Researcher: The target is a phage protein of the NinX family.

Target sequence: MSNKLIALHGAALDKACAFALGWKLHETANPKDAFYLTEGKPVLVDFWKPTQSARQCMRLMLDHSIGTRPIGKTGIWQATIETDTQTFEAKAKRLHEAVCRCFLMHQVAQGKISEDDVLHLN

Starting minibinder: GLARFSDAVIAASFAFLLELRTAPRSARRRRRRQFVERLSVESGVSRADLNDLLDELIAMGEYGYFGAFFNN

Predicted structure:
Amino acid sequence: MSNKLIALHGAALDKACAFALGWKLHETANPKDAFYLTEGKPVLVDFWKPTQSARQCMRLMLDHSIGTRPIGKTGIWQATIETDTQTFEAKAKRLHEAVCRCFLMHQVAQGKISEDDVLHLN
Amino acid sequence: GLARFSDAVIAASFAFLLELRTAPRSARRRRRRQFVERLSVESGVSRADLNDLLDELIAMGEYGYFGAFFNN
């Protein structure tokens, strides 16, 4: 995984996670109303913030079997996805960022989205 | 559900509802009727099915999106 993916945070990481879920961005005349088409109901871009929202982060963790643990007393969190063949890990000072990065790394490895596509998101 | 509609029709309908929030209340019924007529012609989906889609999107929306706005 490139250092550029590890450096994603905030809104850029939120957007990368949406694209890694296969969601399709739709822009509107008012840019504050941009939204994703999902497998379910549409979701406003401004509403999708798994790096900040506990509910959205937990949804990612549950849907993708992402574990978390603190690393000693460092104030750093580790998120983990384990498959039959491989372990995906990401670290961050913020729990939600660790989870989102781990998810993104897993989705890139699964071919759900390419690393180049993630890095060239608007 | 939404599965019976194409992504293009769902996206247009949801975008329309978001824009309708900013219209004067007195104009909303007319603008919705005009939108449904236009999209029906463009997409081939019946006006009845498009009105069902709009109602479903409003019902699915969080309370702050559509619920109080369109149900009063």

Modeller: All structures and binding outcomes here are computational predictions, not measurements.

Researcher: The first step is L18Y, at a binder leucine that rests against target Asp33, Phe35 and Leu44. What happens?

Modeller: Predicted binding is greatly reduced, so the starting design remains the reference, the best so far on which each step builds. The variant has no reliable pose, perhaps because tyrosine is too bulky for this site.

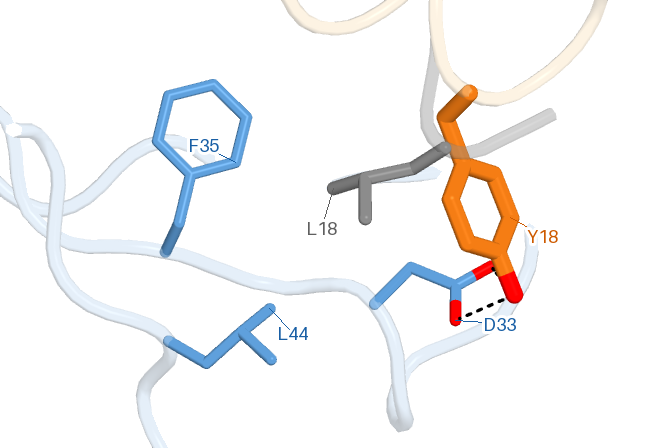
L18Y is shown with the old side chain gray, the new one orange, and target Asp33, Phe35 and Leu44 blue. In every panel, a dashed line is a polar contact in that particular model; the text follows the consensus of the predictions, so the two can differ.

Researcher: What about T22Y/Y63R? Neither original residue holds a steady target contact.

Modeller: The pair is computed to be favorable and becomes the reference. Tyr22 hydrogen-bonds to target Asn30 and Asp33, while Arg63 finds no lasting partner. The pose shifts, bringing binder Phe66 onto target Pro42 and taking binder Tyr65 off target Leu44. The hydrogen bonds plausibly help, but neither mutation is isolated.

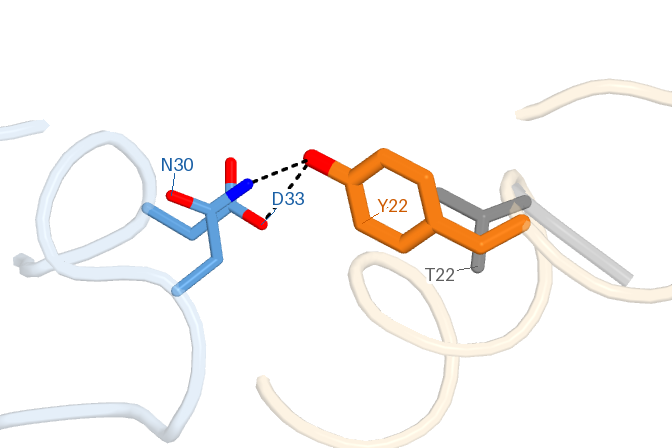
T22Y is shown with target Asn30 and Asp33.

Researcher: And F14R/F66W? Phe14 lies against target Phe35 and Pro42, and Phe66 shares that proline.

Modeller: Predicted binding drops sharply, and the pair is discarded. No convincing pose emerges. Burying a charge in a hydrophobic patch could be costly, though the tryptophan may contribute.

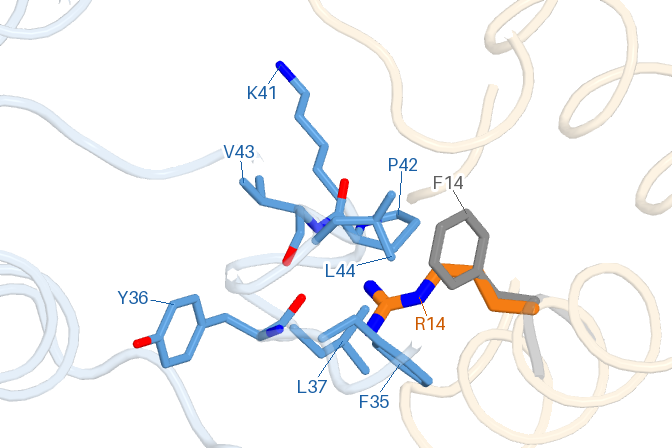
F14R is overlaid on the earlier pose with target Phe35, Tyr36, Leu37 and Lys41 through Leu44.

Researcher: L2I/Y22L changes a leucine grazing target Gly40, Lys41 and Pro42, and the tyrosine bonded to target Asn30 and Asp33.

Modeller: This is computed to be unfavorable, so the reference stands. Ile2 settles against target Gly40 and Lys41, but Leu22 loses the hydrogen bonds and binder Ala15 leaves target Phe35. Those losses may outweigh the gain.

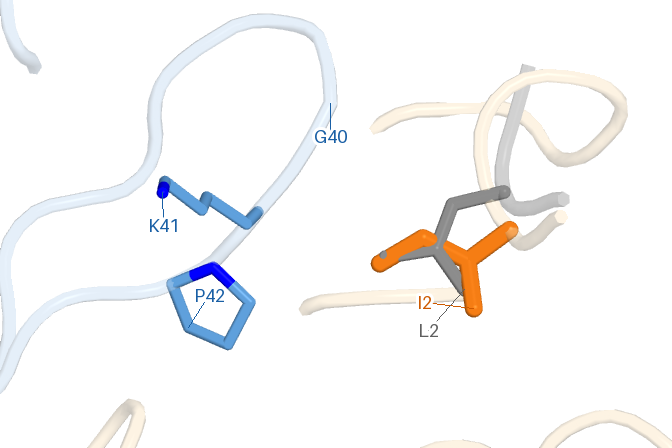
L2I is shown with target Gly40, Lys41 and Pro42.

Researcher: How does L18Q/F66L fare? Leu18 meets target Asp33, Phe35 and Leu44, and Phe66 meets target Pro42.

Modeller: Predicted binding is reduced, and neither is kept. Gln18 hydrogen-bonds to the target's Asp33 backbone but gives up Phe35 and Leu44, and binder Ala15 also loses Phe35. Leu66 retains Pro42 and adds a backbone hydrogen bond to target Leu44. The new bonds apparently cannot replace the hydrophobic packing.

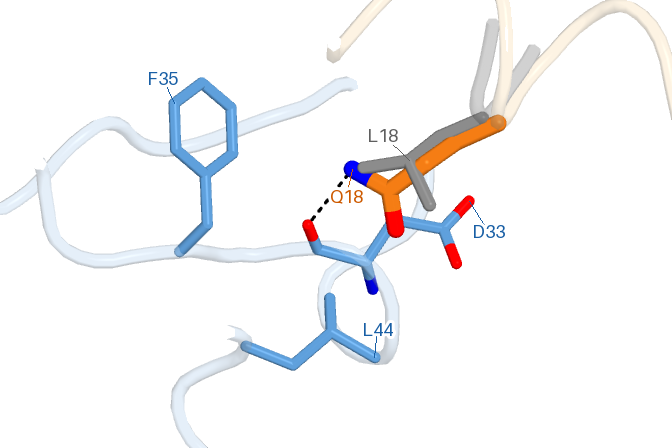
L18Q is shown with target Asp33, Phe35 and Leu44.

Researcher: What of A11F, where the first helix sits against target His26 and Phe35?

Modeller: It is computed to be strongly unfavorable and is dropped. The binder cannot be placed with confidence, suggesting too little room for a ring.

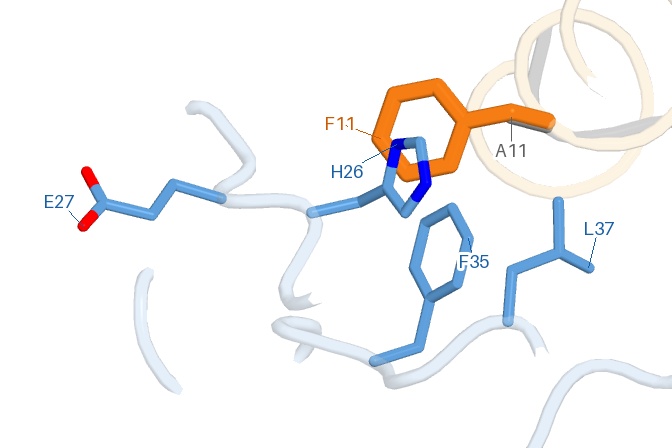
A11F is overlaid on the earlier pose with target His26, Glu27, Phe35 and Leu37.

Researcher: In R21A/Y22A/F66R, Arg21 starts with a salt bridge to target Asp33, Tyr22 with bonds to target Asn30 and Asp33, and Phe66 against target Pro42.

Modeller: The reference stays, because predicted binding is reduced. All three positions disengage. Binder Ile10, Met60 and Tyr65 pick up target Leu37, Pro42 and Phe47 respectively, which seems insufficient compensation.

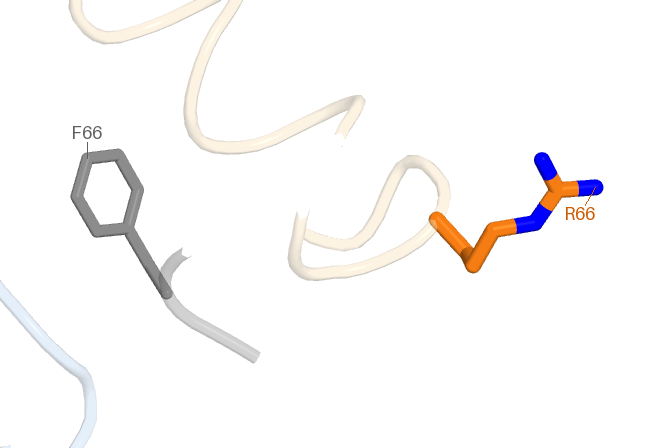
F66R is shown with the old binder overlaid on the new pose and no target residue near enough to draw.

Researcher: And I10Y, at the isoleucine touching target Gly40?

Modeller: Predicted binding is much reduced, so isoleucine stays. Tyr10 only brushes target Leu37 and Gly40, although binder Phe66 gains target Leu44. The larger ring probably fits this surface poorly.

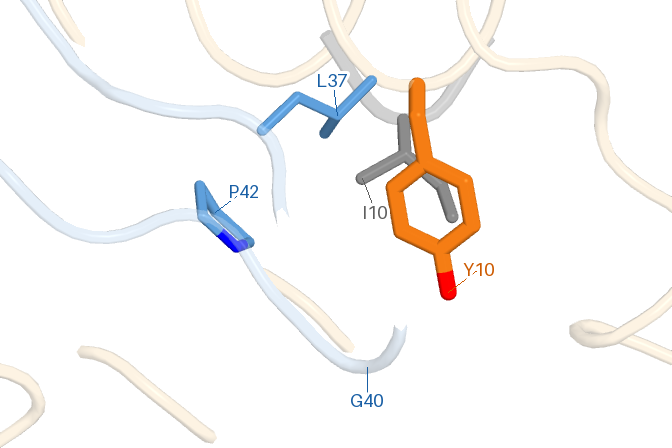
I10Y is shown with target Leu37, Gly40 and Pro42.

Researcher: F14N/A15D alters two neighbors on target Phe35, with Phe14 also reaching target Pro42.

Modeller: Together they are computed to be highly unfavorable and are set aside. There is no dependable pose, possibly because polar groups lose water against this nonpolar patch without gaining partners.

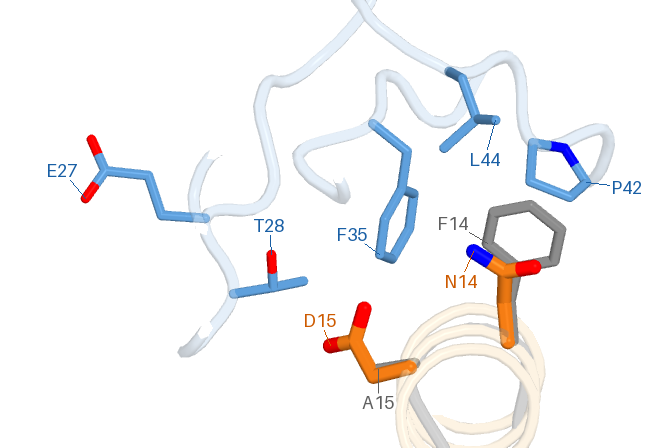
F14N/A15D is overlaid on the earlier pose with target Glu27, Thr28, Phe35, Pro42 and Leu44.

Researcher: What does A68V do? This loop alanine just skims target Leu44.

Modeller: Predicted binding is improved, and A68V joins the reference. Valine rests against Leu44, its extra methyl groups likely closing a small hydrophobic gap.

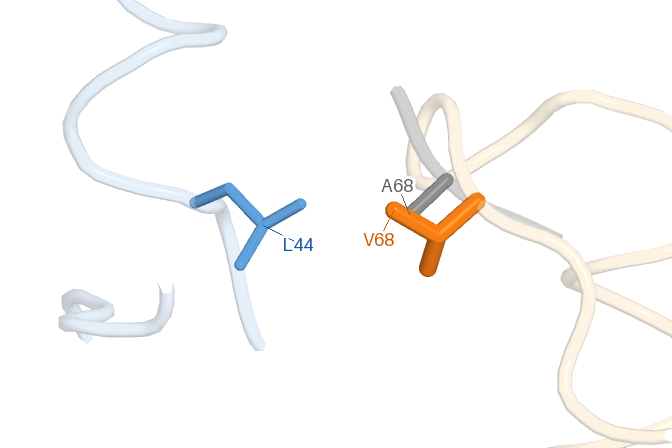
A68V is shown with target Leu44.

Researcher: I10S/L18I replaces the isoleucine on target Gly40 and the leucine on target Asp33, Phe35 and Leu44.

Modeller: A large reduction in predicted binding leaves the reference as it is. The pose is uncertain. Serine removes nonpolar surface and isoleucine branches closer to the backbone than leucine, so either could spoil the fit.

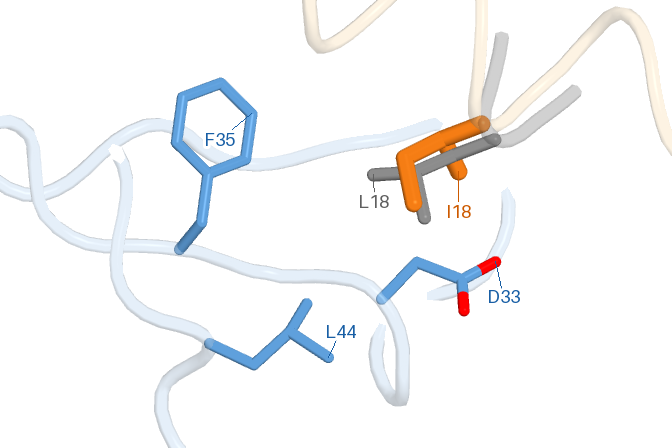
L18I is shown with target Asp33, Phe35 and Leu44.

Researcher: How about D7E/S13A/M60L? Asp7 touches target Leu37 and hydrogen-bonds to the target's Gly40 backbone. Ser13 and Met60 have no stable target partners.

Modeller: The set is computed to be unfavorable and is not retained. Glu7 keeps Leu37 but loses the hydrogen bond, while the other two remain unengaged. Glutamate's extra length may misplace its carboxylate, though its effect is not isolated.

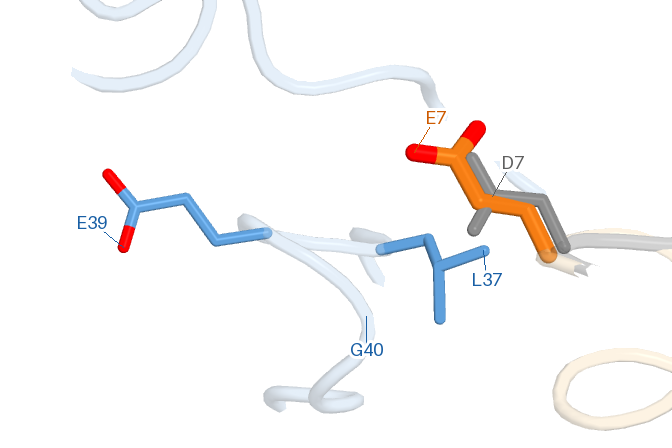
D7E is shown with target Leu37, Glu39 and Gly40.

Researcher: Y65E/F66E/F69K is in the binder's terminal loop. Tyr65 grazes target Phe47, Phe66 lies on target Pro42, and Phe69 has no consistent contact.

Modeller: Predicted binding is greatly improved, making this the reference. Glu66 keeps Pro42 and forms a backbone-to-backbone hydrogen bond with target Leu44. Glu65 only skims target Pro42, Val43 and Phe47, and Lys69 stays unengaged. Binder Leu57 and Met60 gain target Pro42 and Lys41 respectively, while binder Phe14 loses Leu44. The loop and third helix may sit better, but no single mutation can take the credit.

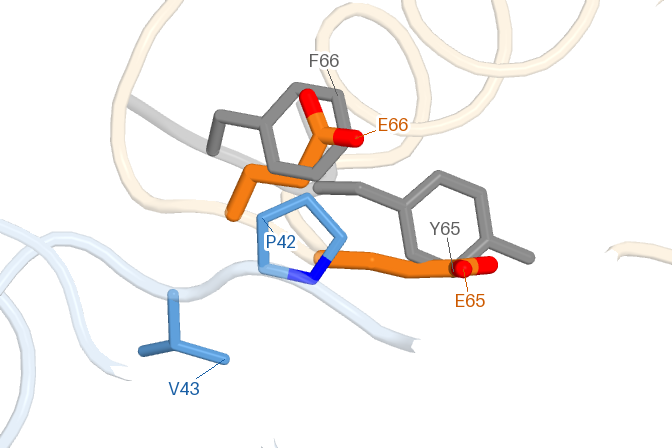
Y65E/F66E is shown with target Pro42 and Val43.

Researcher: And F14V/E19Q? Phe14 covers target Phe35 and Pro42, while Glu19 lightly touches target Ala29 and Asn30.

Modeller: These are computed to be unfavorable and are left out. Val14 keeps both partners, Gln19 has none, and the pose shifts. Binder Met60 reaches target Gly40, and binder Glu65 and Glu66 meet target Arg55, the former through a salt bridge. However, binder Ile10, Ala11 and Glu66 lose target Gly40, Phe35 and Pro42 respectively. Valine may be too small to maintain the earlier seating.

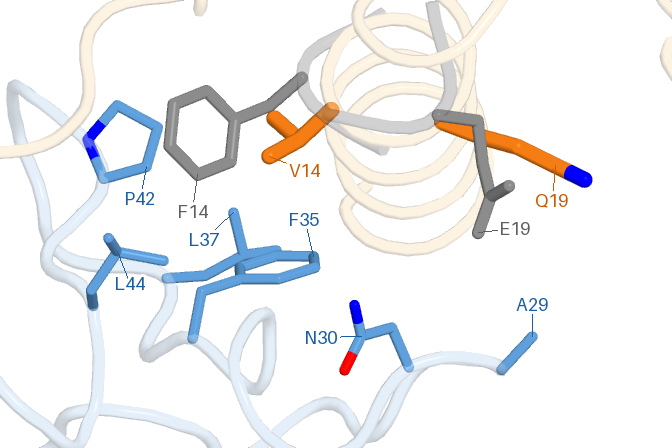
F14V/E19Q is shown with target Ala29, Asn30, Phe35, Leu37, Pro42 and Leu44.

Researcher: R21W/Y22H/E66F changes the arginine paired with target Asp33, the tyrosine bonded to target Asn30 and Asp33, and the glutamate at target Pro42 and Leu44.

Modeller: Predicted binding falls steeply, and the reference holds. Trp21 disengages, His22 makes only glancing contact, and Phe66 keeps Pro42 without the backbone bond. These losses probably outweigh a new salt bridge from binder Glu65 to target Lys41.

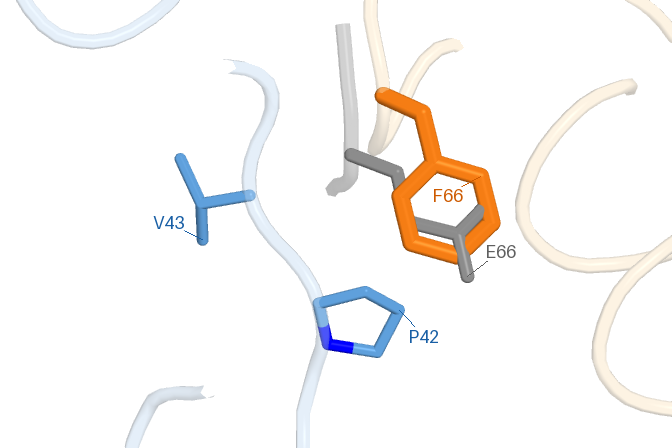
E66F is shown with target Pro42 and Val43.

Researcher: What about R21K alone, at that salt bridge to target Asp33?

Modeller: It is computed to be very unfavorable, so arginine stays. Lys21 makes no lasting contact, and binder Glu66 and Val68 lose their hold on the target's Pro42 to Leu44 stretch. Charge alone seems insufficient without arginine's reach and forked hydrogen-bonding group.

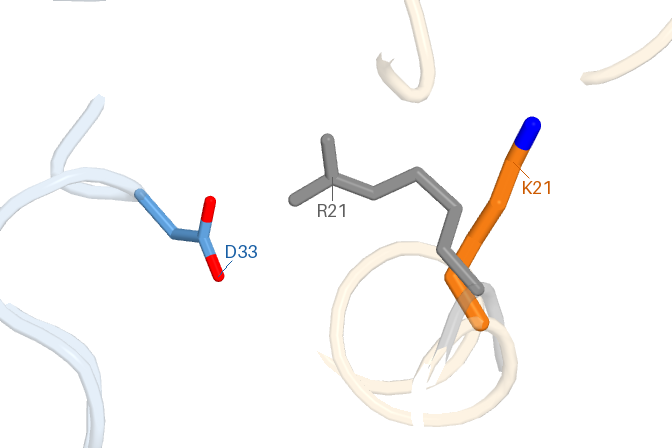
R21K is shown with target Asp33.

Researcher: And A15F, at the alanine against target Phe35?

Modeller: Predicted binding is reduced, and alanine is retained. Phe15 meets target Thr28 instead. Binder Leu2 gains target Gly40, but binder Ala11 loses target His26, and binder Glu19 approaches the similarly charged target Asp33. The ring may nudge the helix out of place.

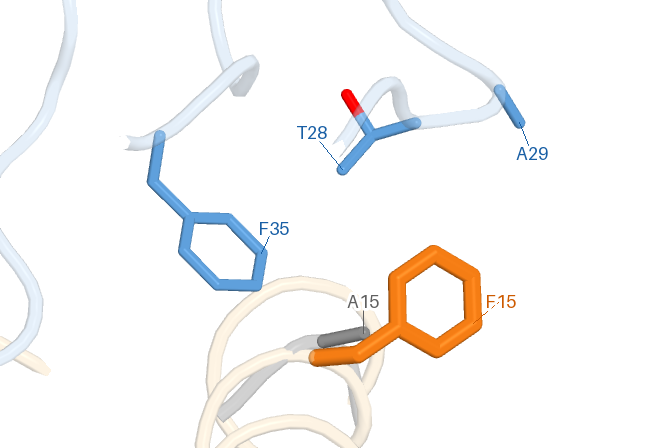
A15F is shown with target Thr28, Ala29 and Phe35.

Researcher: Which design is best overall?

Modeller: The one carrying T22Y/Y63R/Y65E/F66E/A68V/F69K. Its predicted binding is greatly improved over the start, and its interface is confidently modelled.

Final sequence: GLARFSDAVIAASFAFLLELRYAPRSARRRRRRQFVERLSVESGVSRADLNDLLDELIAMGERGEEGVKFNN

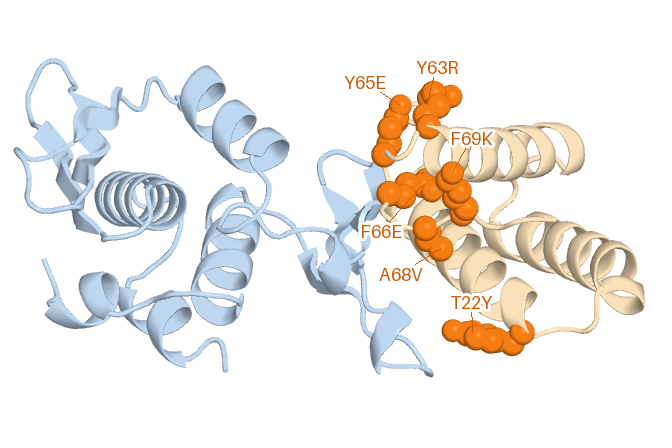
The final complex shows the target pale blue, the binder pale orange, and side chains differing from the start as orange spheres.

Researcher: What does this target want from a binder?

Modeller: The predictions favor a hydrophobic first-helix face over target Phe35, Leu37, Pro42 and Leu44, formed by binder Ile10, Phe14 and Leu18, with small alanines at 11 and 15. At its ends they favor binder Asp7 beside target Leu37, binder Arg21 paired with target Asp33, and binder Tyr22 bonding to target Asn30 and Asp33.

Binder Leu57 and Met60 add nonpolar contact with target Pro42 and Lys41. In the terminal loop, the predictions favor Val68 against target Leu44 and, as a group, charged residues at 65, 66 and 69, with the Glu66 backbone bonded to that leucine.

They disfavor aromatic rings at binder positions 10, 11, 15 and 18, and lysine at 21. Combined mutations also suggest avoiding polar or smaller residues at 14 and polar ones on the rest of the hydrophobic face.